Mutating a minibinder against a DUF1353 domain-containing protein

The starting design is a 65-residue minibinder that lays its beta sheet against strands and loops of a DUF1353 domain-containing protein from Rhodobacterales.

Target: MRTIISPYPQGAGQIGAVSYISPLSLIRPPARLLGRLGEDGDYVLQHDYDILVEIDGERRLLTVPRGLITDLTSVPAILRWYVGRVGPWLEAAIVHDWLYVAWQVVDRAPDEADRAFADRLMLAAMRAAGIGPIRRNAIYGAVRLFGRGAYIGRNDPIFADLDARVYDTPLVVPTS

Starting binder: EFEAEKFINSRGKEVYIFELDDDADDDDIEEFADEIYDEVKLSSDEARLYVTKTGGTYILVVYPQ

Computed backbone of the complex, before any changes:
């Protein structure tokens, strides 16, 4: 187990404010270099991504780990029809994707309370991104009703090996 | 006005977050960036600074390396 601390709450997991504090940095590696070859649209986090979240009354940083492989085509399409270019909606989707696989990383069994926490955090993050209540609750409802398969069925690889030389060319990272 | 708040992320790393009032402009941010390194007692070789603007508020984040 690496040094990453479990993102799941010890208490009720009541979510308050969400603040976006750092840039999201993604790369699109050639498909032949991911363990899941043939998946168009897979992206990999180039750097750890922190988000500030109030959980059970305390502000905490949750870290989405560098190397996480995510399929933006399934989530961004849903968000795009509501939002256009309002706020960091992509970041909310990435945090949610992480929480759906993190149980495998932190040596936990799948747990419906943890999945519910992930779904509520995504709802709060979408609210912080400026997504309206009808649209954010429609997405939330969809993951509540249909997300369990993705949550329990996620498999290897979870992370890409970013130390391979194919990734040694830097990608543009937003600095402003 | 600077009020640094220290957090520990999921990697156990210290992260410093400074939230500025809406009256700060771009020139103020560059001046505050230098002051922030002094506040956290780190050089630019020892930390990475991110500056973002969320909801009309500048947020400065220092990642010690």
């Amino acid at each position: 187990m690496r040094t990453i601390i479990s993102p799941y709450p010890q208490g009720a997991g009541q979510i308050g404010a969400v603040s976006y504090i750092s840039p999201l940095s993604l790369i699109r590696p050639p498909a032949r270099l991911l363990g899941r070859l043939g998946e168009d649209g897979d992206y990999v986090l180039q750097h750890d991504y922190d988000i500030l979240v109030e959980i059970d009354g305390e502000r905490r940083l949750l870290t989405v780990p560098r190397g996480l492989i995510t399929d933006l085509t399934s989530v961004p399409a849903i968000l795009r029809w509501y939002v256009g270019r309002v706020g960091p909606w992509l970041e909310a989707a990435i945090v949610h994707d992480w929480l759906y696989v993190a149980w495998q990383v932190v040596d936990r069994a799948p747990d419906e309370a943890d999945r519910a926490f992930a779904d509520r955090l995504m709802l709060a993050a979408m609210r912080a991104a400026g997504i309206g209540p009808i649209r954010r609750n429609a997405i939330y409802g969809a993951v509540r009703l249909f997300g369990r398969g993705a949550y329990i069925g996620r498999n290897d690889p979870i992370f890409a090996d970013l130390d391979a030389r194919v990734y040694d060319t830097p990608l543009v990272v937003p600095t402003s | 006005e600077f009020e640094a708040e220290k957090f520990i992320n999921s990697r156990g790393k210290e992260v410093y977050i400074f939230e500025l009032d809406d009256d700060a402009d771009d020139d103020d941010i560059e001046e505050f960036a230098d002051e922030i390194y002094d506040e956290v007692k780190l050089s630019s070789d020892e930390a990475r600074l991110y500056v973002t603007k969320t909801g009309g508020t500048y947020i400065l984040v220092v990642y010690p390396q």

The binder's first two strands cover target L52 and L61 and form salt bridges with target R59, while the loop between them meets target I5, D48 and T63. Its third and fourth strands lie along target Y20 to P23 and reach target D50.

All structures and binding outcomes here come from computation, not measurement. Each round mutates the template, meaning the best design so far.

1. Binder R11, in the loop, forms a salt bridge with target D48 but lies near the like charge of target R2. Will R11T let the binder engage the target more strongly? Yes, the prediction is stronger binding, and this becomes the template. T11 hydrogen-bonds to target D48, as binder N9 now does too. A small, neutral side chain probably satisfies the aspartate without repelling the arginine.

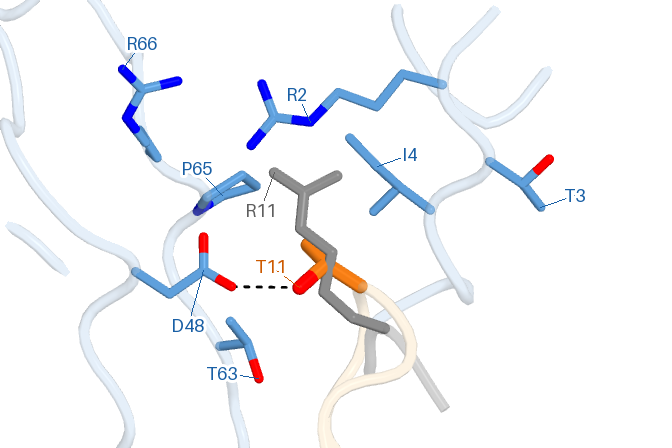
R11T near target R2, D48 and T63, with the old side chain gray, the new one orange and target residues blue. Dashes in these pictures mark polar contacts in a single prediction; the discussion ignores those that don't recur across predictions.

2. Binder N9, on the first strand, hydrogen-bonds to target D48 and D50 and rests against target L61 and T63. Is the N9I version a better binder than the template? No, it is predicted to be far poorer. No reliable pose emerges, so its contacts are unknown. Isoleucine cannot donate side-chain hydrogen bonds, which may leave the aspartates unsatisfied.

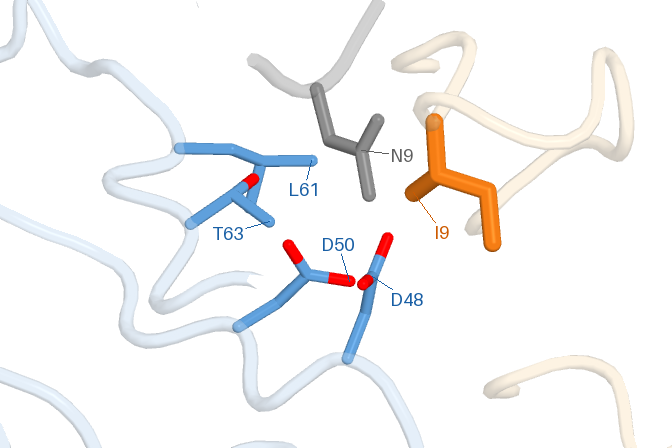
N9I with target D48, D50, L61 and T63.

3. Binder S10, in the loop, touches target I5 and T63 and hydrogen-bonds to both through its backbone. Does S10Q do anything to binding? Yes, it strengthens predicted binding and joins the template. Q10 keeps those bonds, reaches target P7 and L62, and hydrogen-bonds to the backbone of target L61 and T63. Its length and amide tip seem to suit this groove.

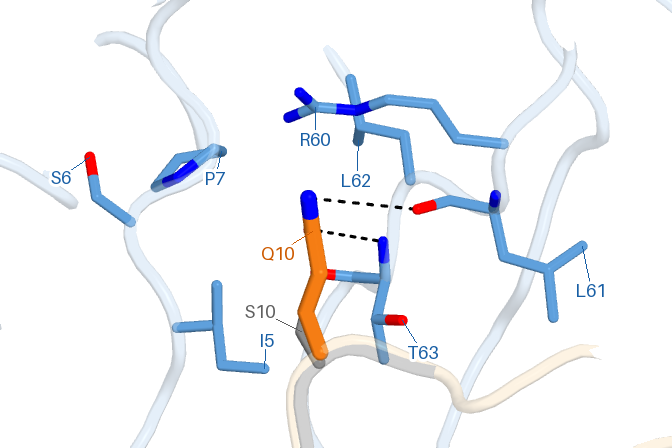
S10Q with target I5, P7, L61, L62 and T63.

4. Binder Q10 now sits among target I5, P7, L62 and T63. How does Q10L compare with the template in affinity? It is predicted to fall short. Leucine touches the same residues but loses the side-chain bonds to the target backbone, suggesting that filling the space is not enough.

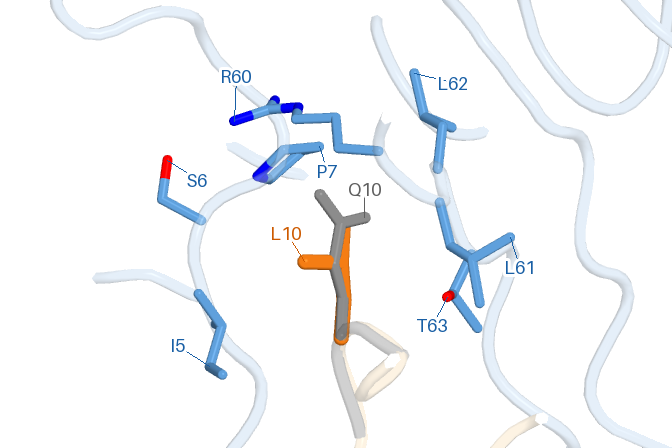
Q10L with target I5, P7, L62 and T63.

5. The amide of binder Q10 bonds to the backbone of target L61 and T63. Would Q10H bind more weakly or more strongly? More weakly, according to the model. Histidine makes the same local contacts, hydrogen bonds included, so these do not explain the drop. A rigid ring may fit less comfortably than a flexible amide.

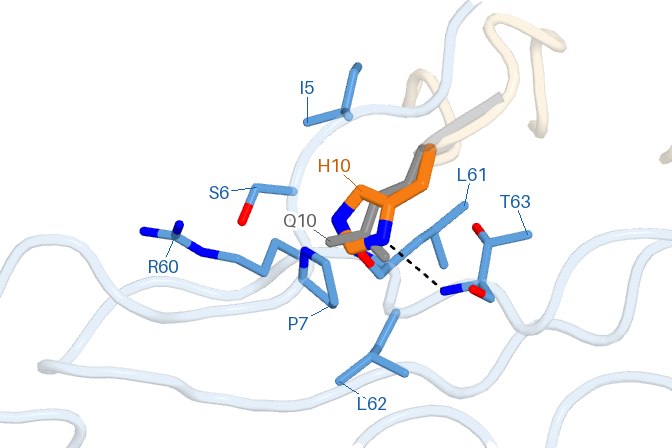
Q10H with target I5, P7, L61 and T63.

6. Binder V51, on the third strand, has no lasting contact with the target. Will V51N make the binder engage more strongly? No, weaker binding is predicted. N51 also stays clear of the target, so the cause may be internal: asparagine suits a strand and a hydrophobic core less well than valine.

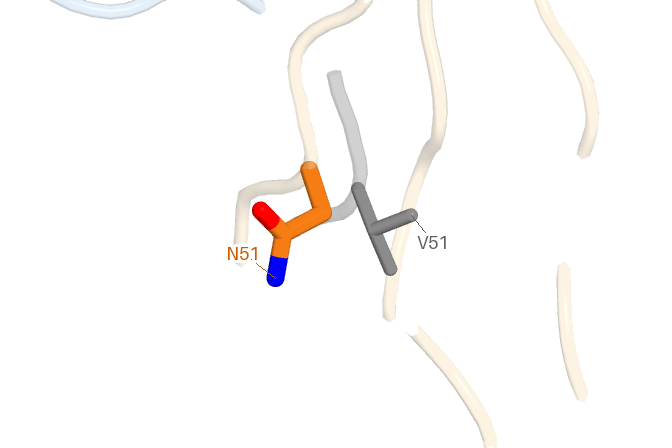
V51N, with no target residue close enough to draw.

7. Binder Y50, also on the third strand, lies against target S22 and P23. Does Y50M make a better binder? No, the model rates it poorer. Methionine keeps target P23 but loses S22. A broad ring probably covers this proline-bearing loop better than a narrow chain.

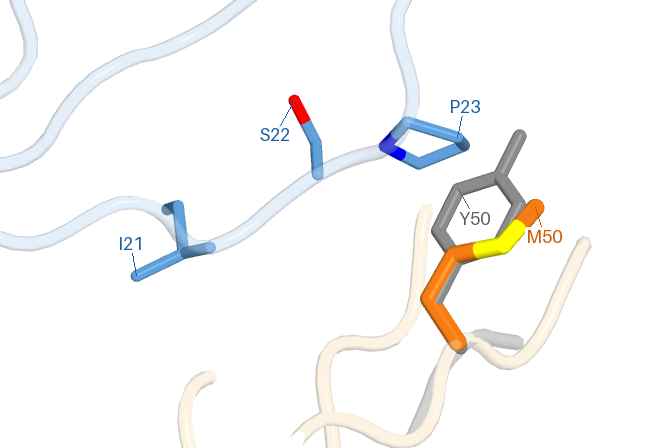
Y50M with target S22 and P23.

8. Binder E19, on the second strand, forms a salt bridge with target R59. Does E19N affect binding at all? Yes, it weakens it in the prediction. The shorter, neutral asparagine makes no stable target contact, and the lost charge pair is the likely cost.

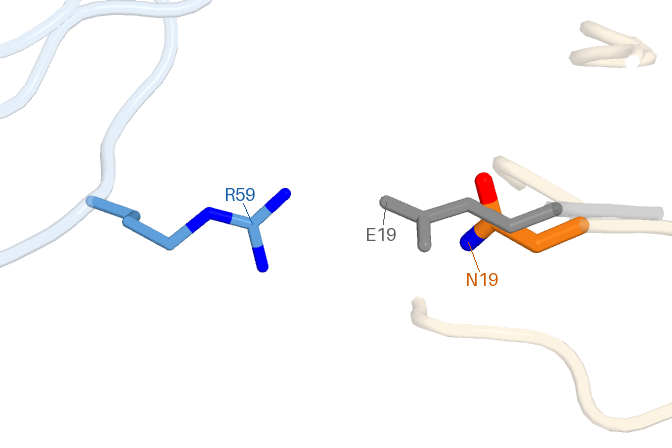
E19N with target R59.

9. Binder I17, on the same strand, only grazes target I21, L52 and L61. How does the affinity of I17R compare? Its computed affinity falls below the template's. R17 touches target L52 but brings positive charge near target R59. Binder E19 loses its salt bridge, and binder Q10 its bond to target L61. Repulsion in a largely hydrophobic spot plausibly explains the result.

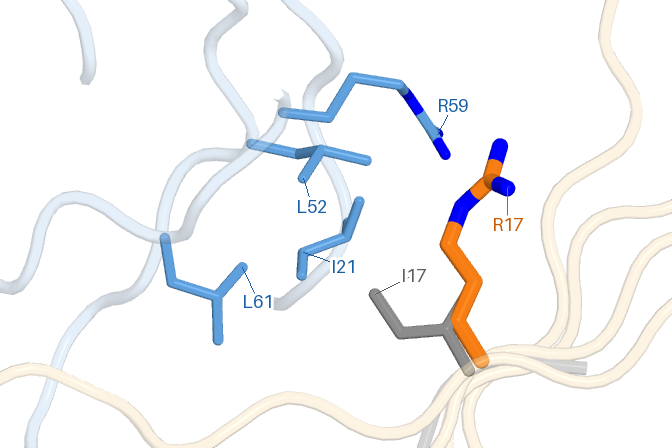
I17R with target I21, L52, R59 and L61.

10. Binder Q10 combines packing around target P7 and L62 with bonds to the target backbone. Would Q10M bind more weakly or more strongly? Weaker binding is expected. Methionine preserves the packing but loses the side-chain hydrogen bonds. Together with leucine and histidine, it suggests that glutamine's shape and polarity both matter.

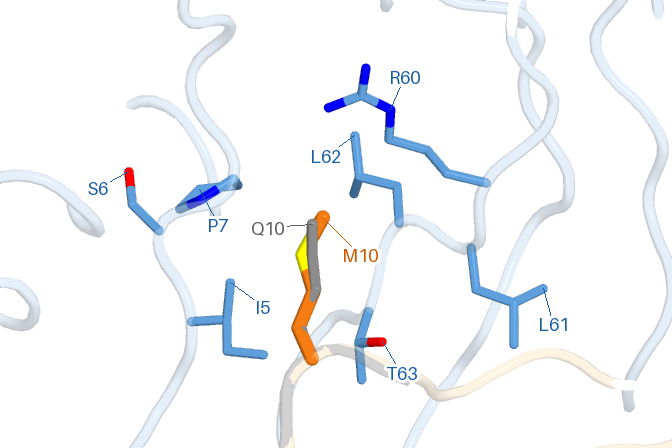
Q10M with target I5, P7, L62 and T63.

11. Binder F7, on the first strand, covers target L52, R60 and L61. Will F7M let the binder hold on more strongly? No, less strongly in the model. M7 touches the same residues, so the contacts offer no clear reason. A flat, rigid ring may simply pack better here.

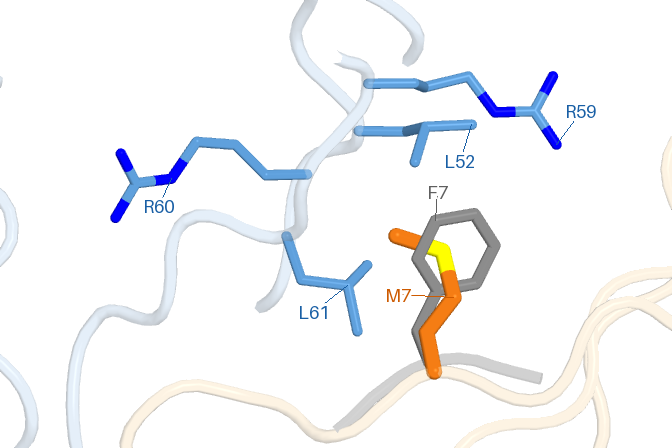
F7M with target L52, R60 and L61.

12. Binder V61, on the fourth strand, rests on target I21. Is the V61T version a better binder? Yes, it is predicted to be better, and the mutation enters the template. T61 keeps the packing and adds a hydrogen bond to the backbone of target I21. Binder T52 also gains a bond to the backbone of target Y20. Threonine likely helps by offering a hydroxyl within valine's shape.

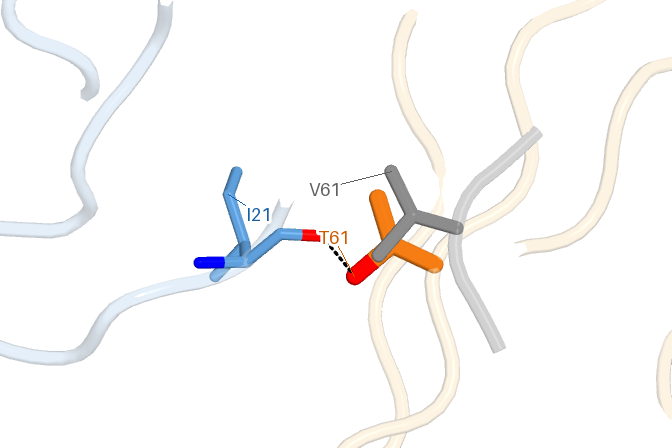
V61T with target I21.

13. Binder S43 sits in a loop with no persistent target contact. Does S43D do anything to binding? Yes, it weakens modelled binding. D43 has no such contact either, leaving the result unexplained by the interface. Extra negative charge near binder D45 and E46 might unsettle the loop.

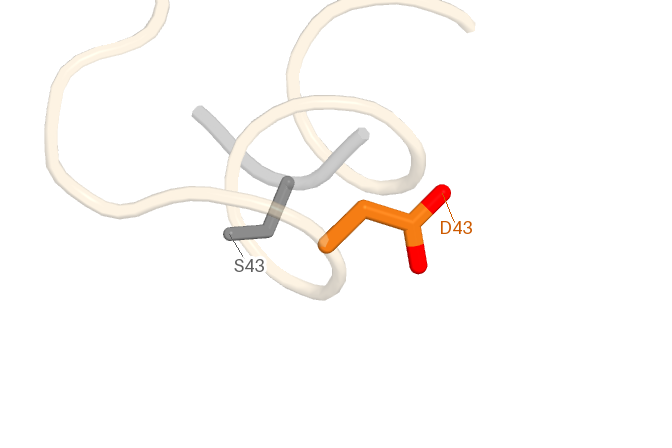
S43D, with the old binder laid onto the new pose and no target residue close enough to draw.

14. Binder E5, on the first strand, forms a salt bridge with target R59. How does E5L compare in affinity? It is predicted to trail the template. Leucine only brushes the arginine, and that light contact apparently cannot replace the charge pair.

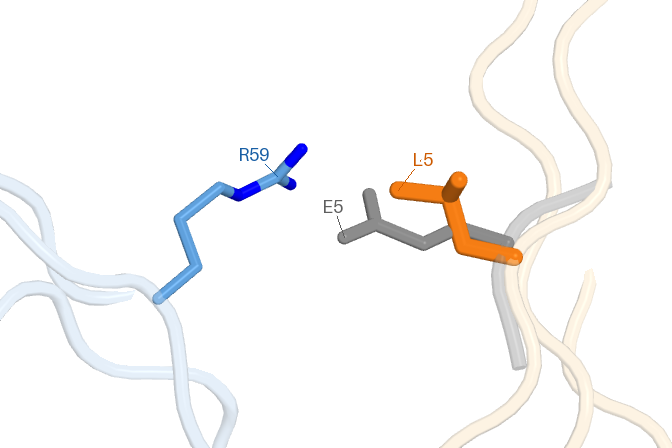
E5L with target R59.

15. Binder T52, on the third strand, touches target I21 and hydrogen-bonds to the backbone of target Y20. Would T52R bind more weakly or more strongly? The model says more weakly. R52 gains a salt bridge with target E91 and a bond to the backbone of target S22. However, the bond to target Y20 goes, and binder T54 loses its hold on target S19 and Y20. The new contacts seem not to repay that loss.

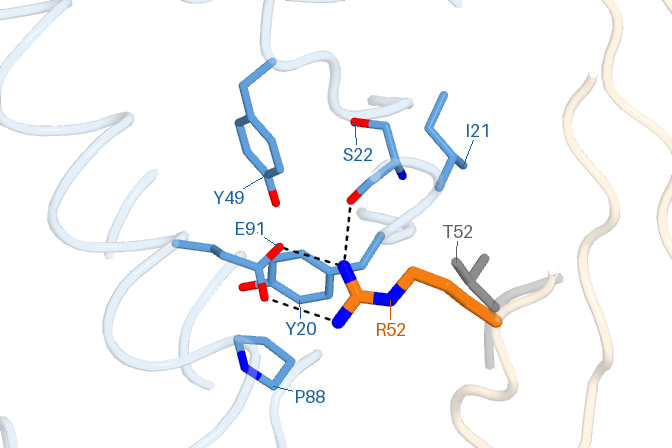
T52R with target Y20, I21, S22 and E91.

16. Binder T52 offers its hydroxyl to target Y20 and packs against target I21. Will T52V let the binder engage more strongly? No, the predicted binding is weaker. Valine retains the packing but not the bond, and binder T54 again lets go of target S19 and Y20. Both mutations suggest that this hydroxyl helps seat its neighbor.

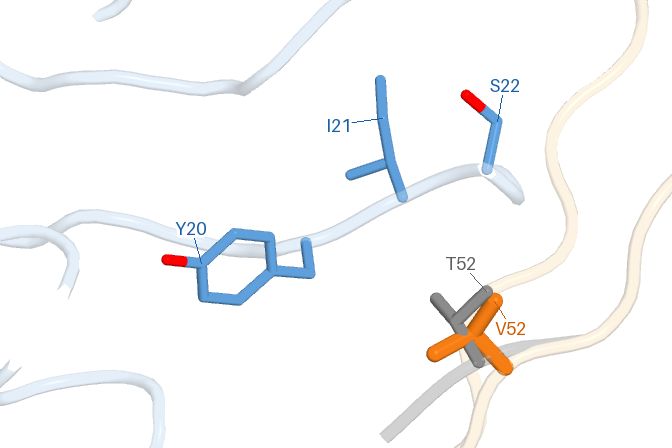
T52V with target Y20, I21 and S22.

17. Binder I8, on the first strand, has only marginal contact with target L61. Does I8V make a better binder? No, the two are predicted to be on par, and the template keeps I8. Valine is just as peripheral, so the missing methyl group probably matters little.

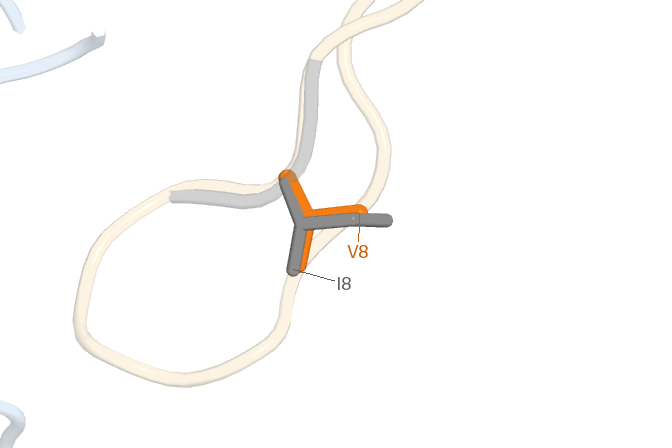
I8V, with no target residue close enough to draw.

18. Binder Y63, on the fourth strand, touches target S22 and D50 and hydrogen-bonds to the latter. Does Y63M change binding at all? Yes, it greatly weakens predicted binding. Methionine keeps only target S22. Losing both the ring and the hydroxyl at target D50 is the likely cause.

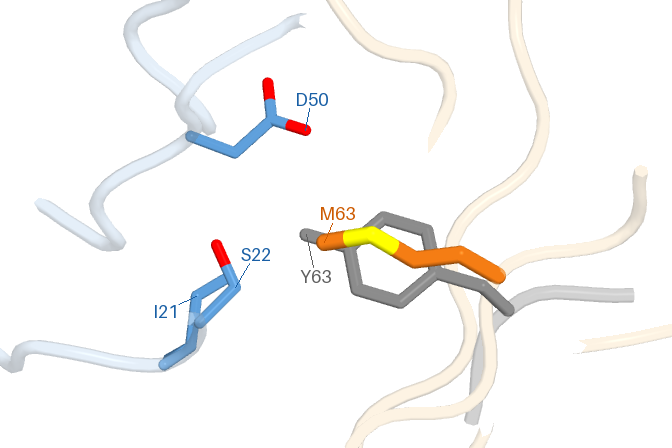
Y63M with target I21, S22 and D50.

The best design overall carries S10Q/R11T/V61T. It is predicted to bind far better than the starting design, with a confidently modelled interface.

Final binder: EFEAEKFINQTGKEVYIFELDDDADDDDIEEFADEIYDEVKLSSDEARLYVTKTGGTYILTVYPQ

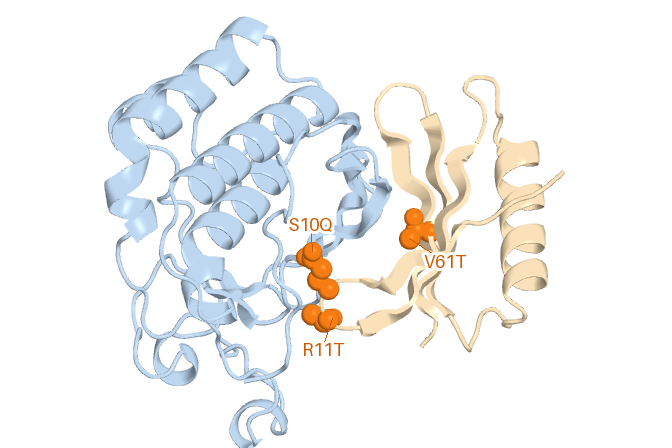
The final complex, with the target pale blue, the binder pale orange and the side chains that differ from the start as orange spheres.

The predictions favor, above all, hydrogen-bond donors facing target D48 and D50. Binder N9 and Y63 supply them, and their hydrophobic replacements bring the largest predicted losses. Nearby, neutral T11 is preferred to an arginine close to target R2. Exposed target backbone calls for well-fitted polar groups: binder Q10 at target L61 and T63, and threonines at binder 52 and 61 along target Y20 and I21, beside binder T54.

The models also favor aromatic rings at binder 7, over target L52 and L61, and at binder 50, over target P23. Target R59 is best met by binder E5 and E19, with hydrophobic I17 alongside. The changes to avoid are positive charge near target R59, nonpolar replacements for the hydrogen-bonding side chains, and methionine in place of the rings. Even away from the interface, binder V51 and S43 are predicted to serve better than asparagine and aspartate, respectively.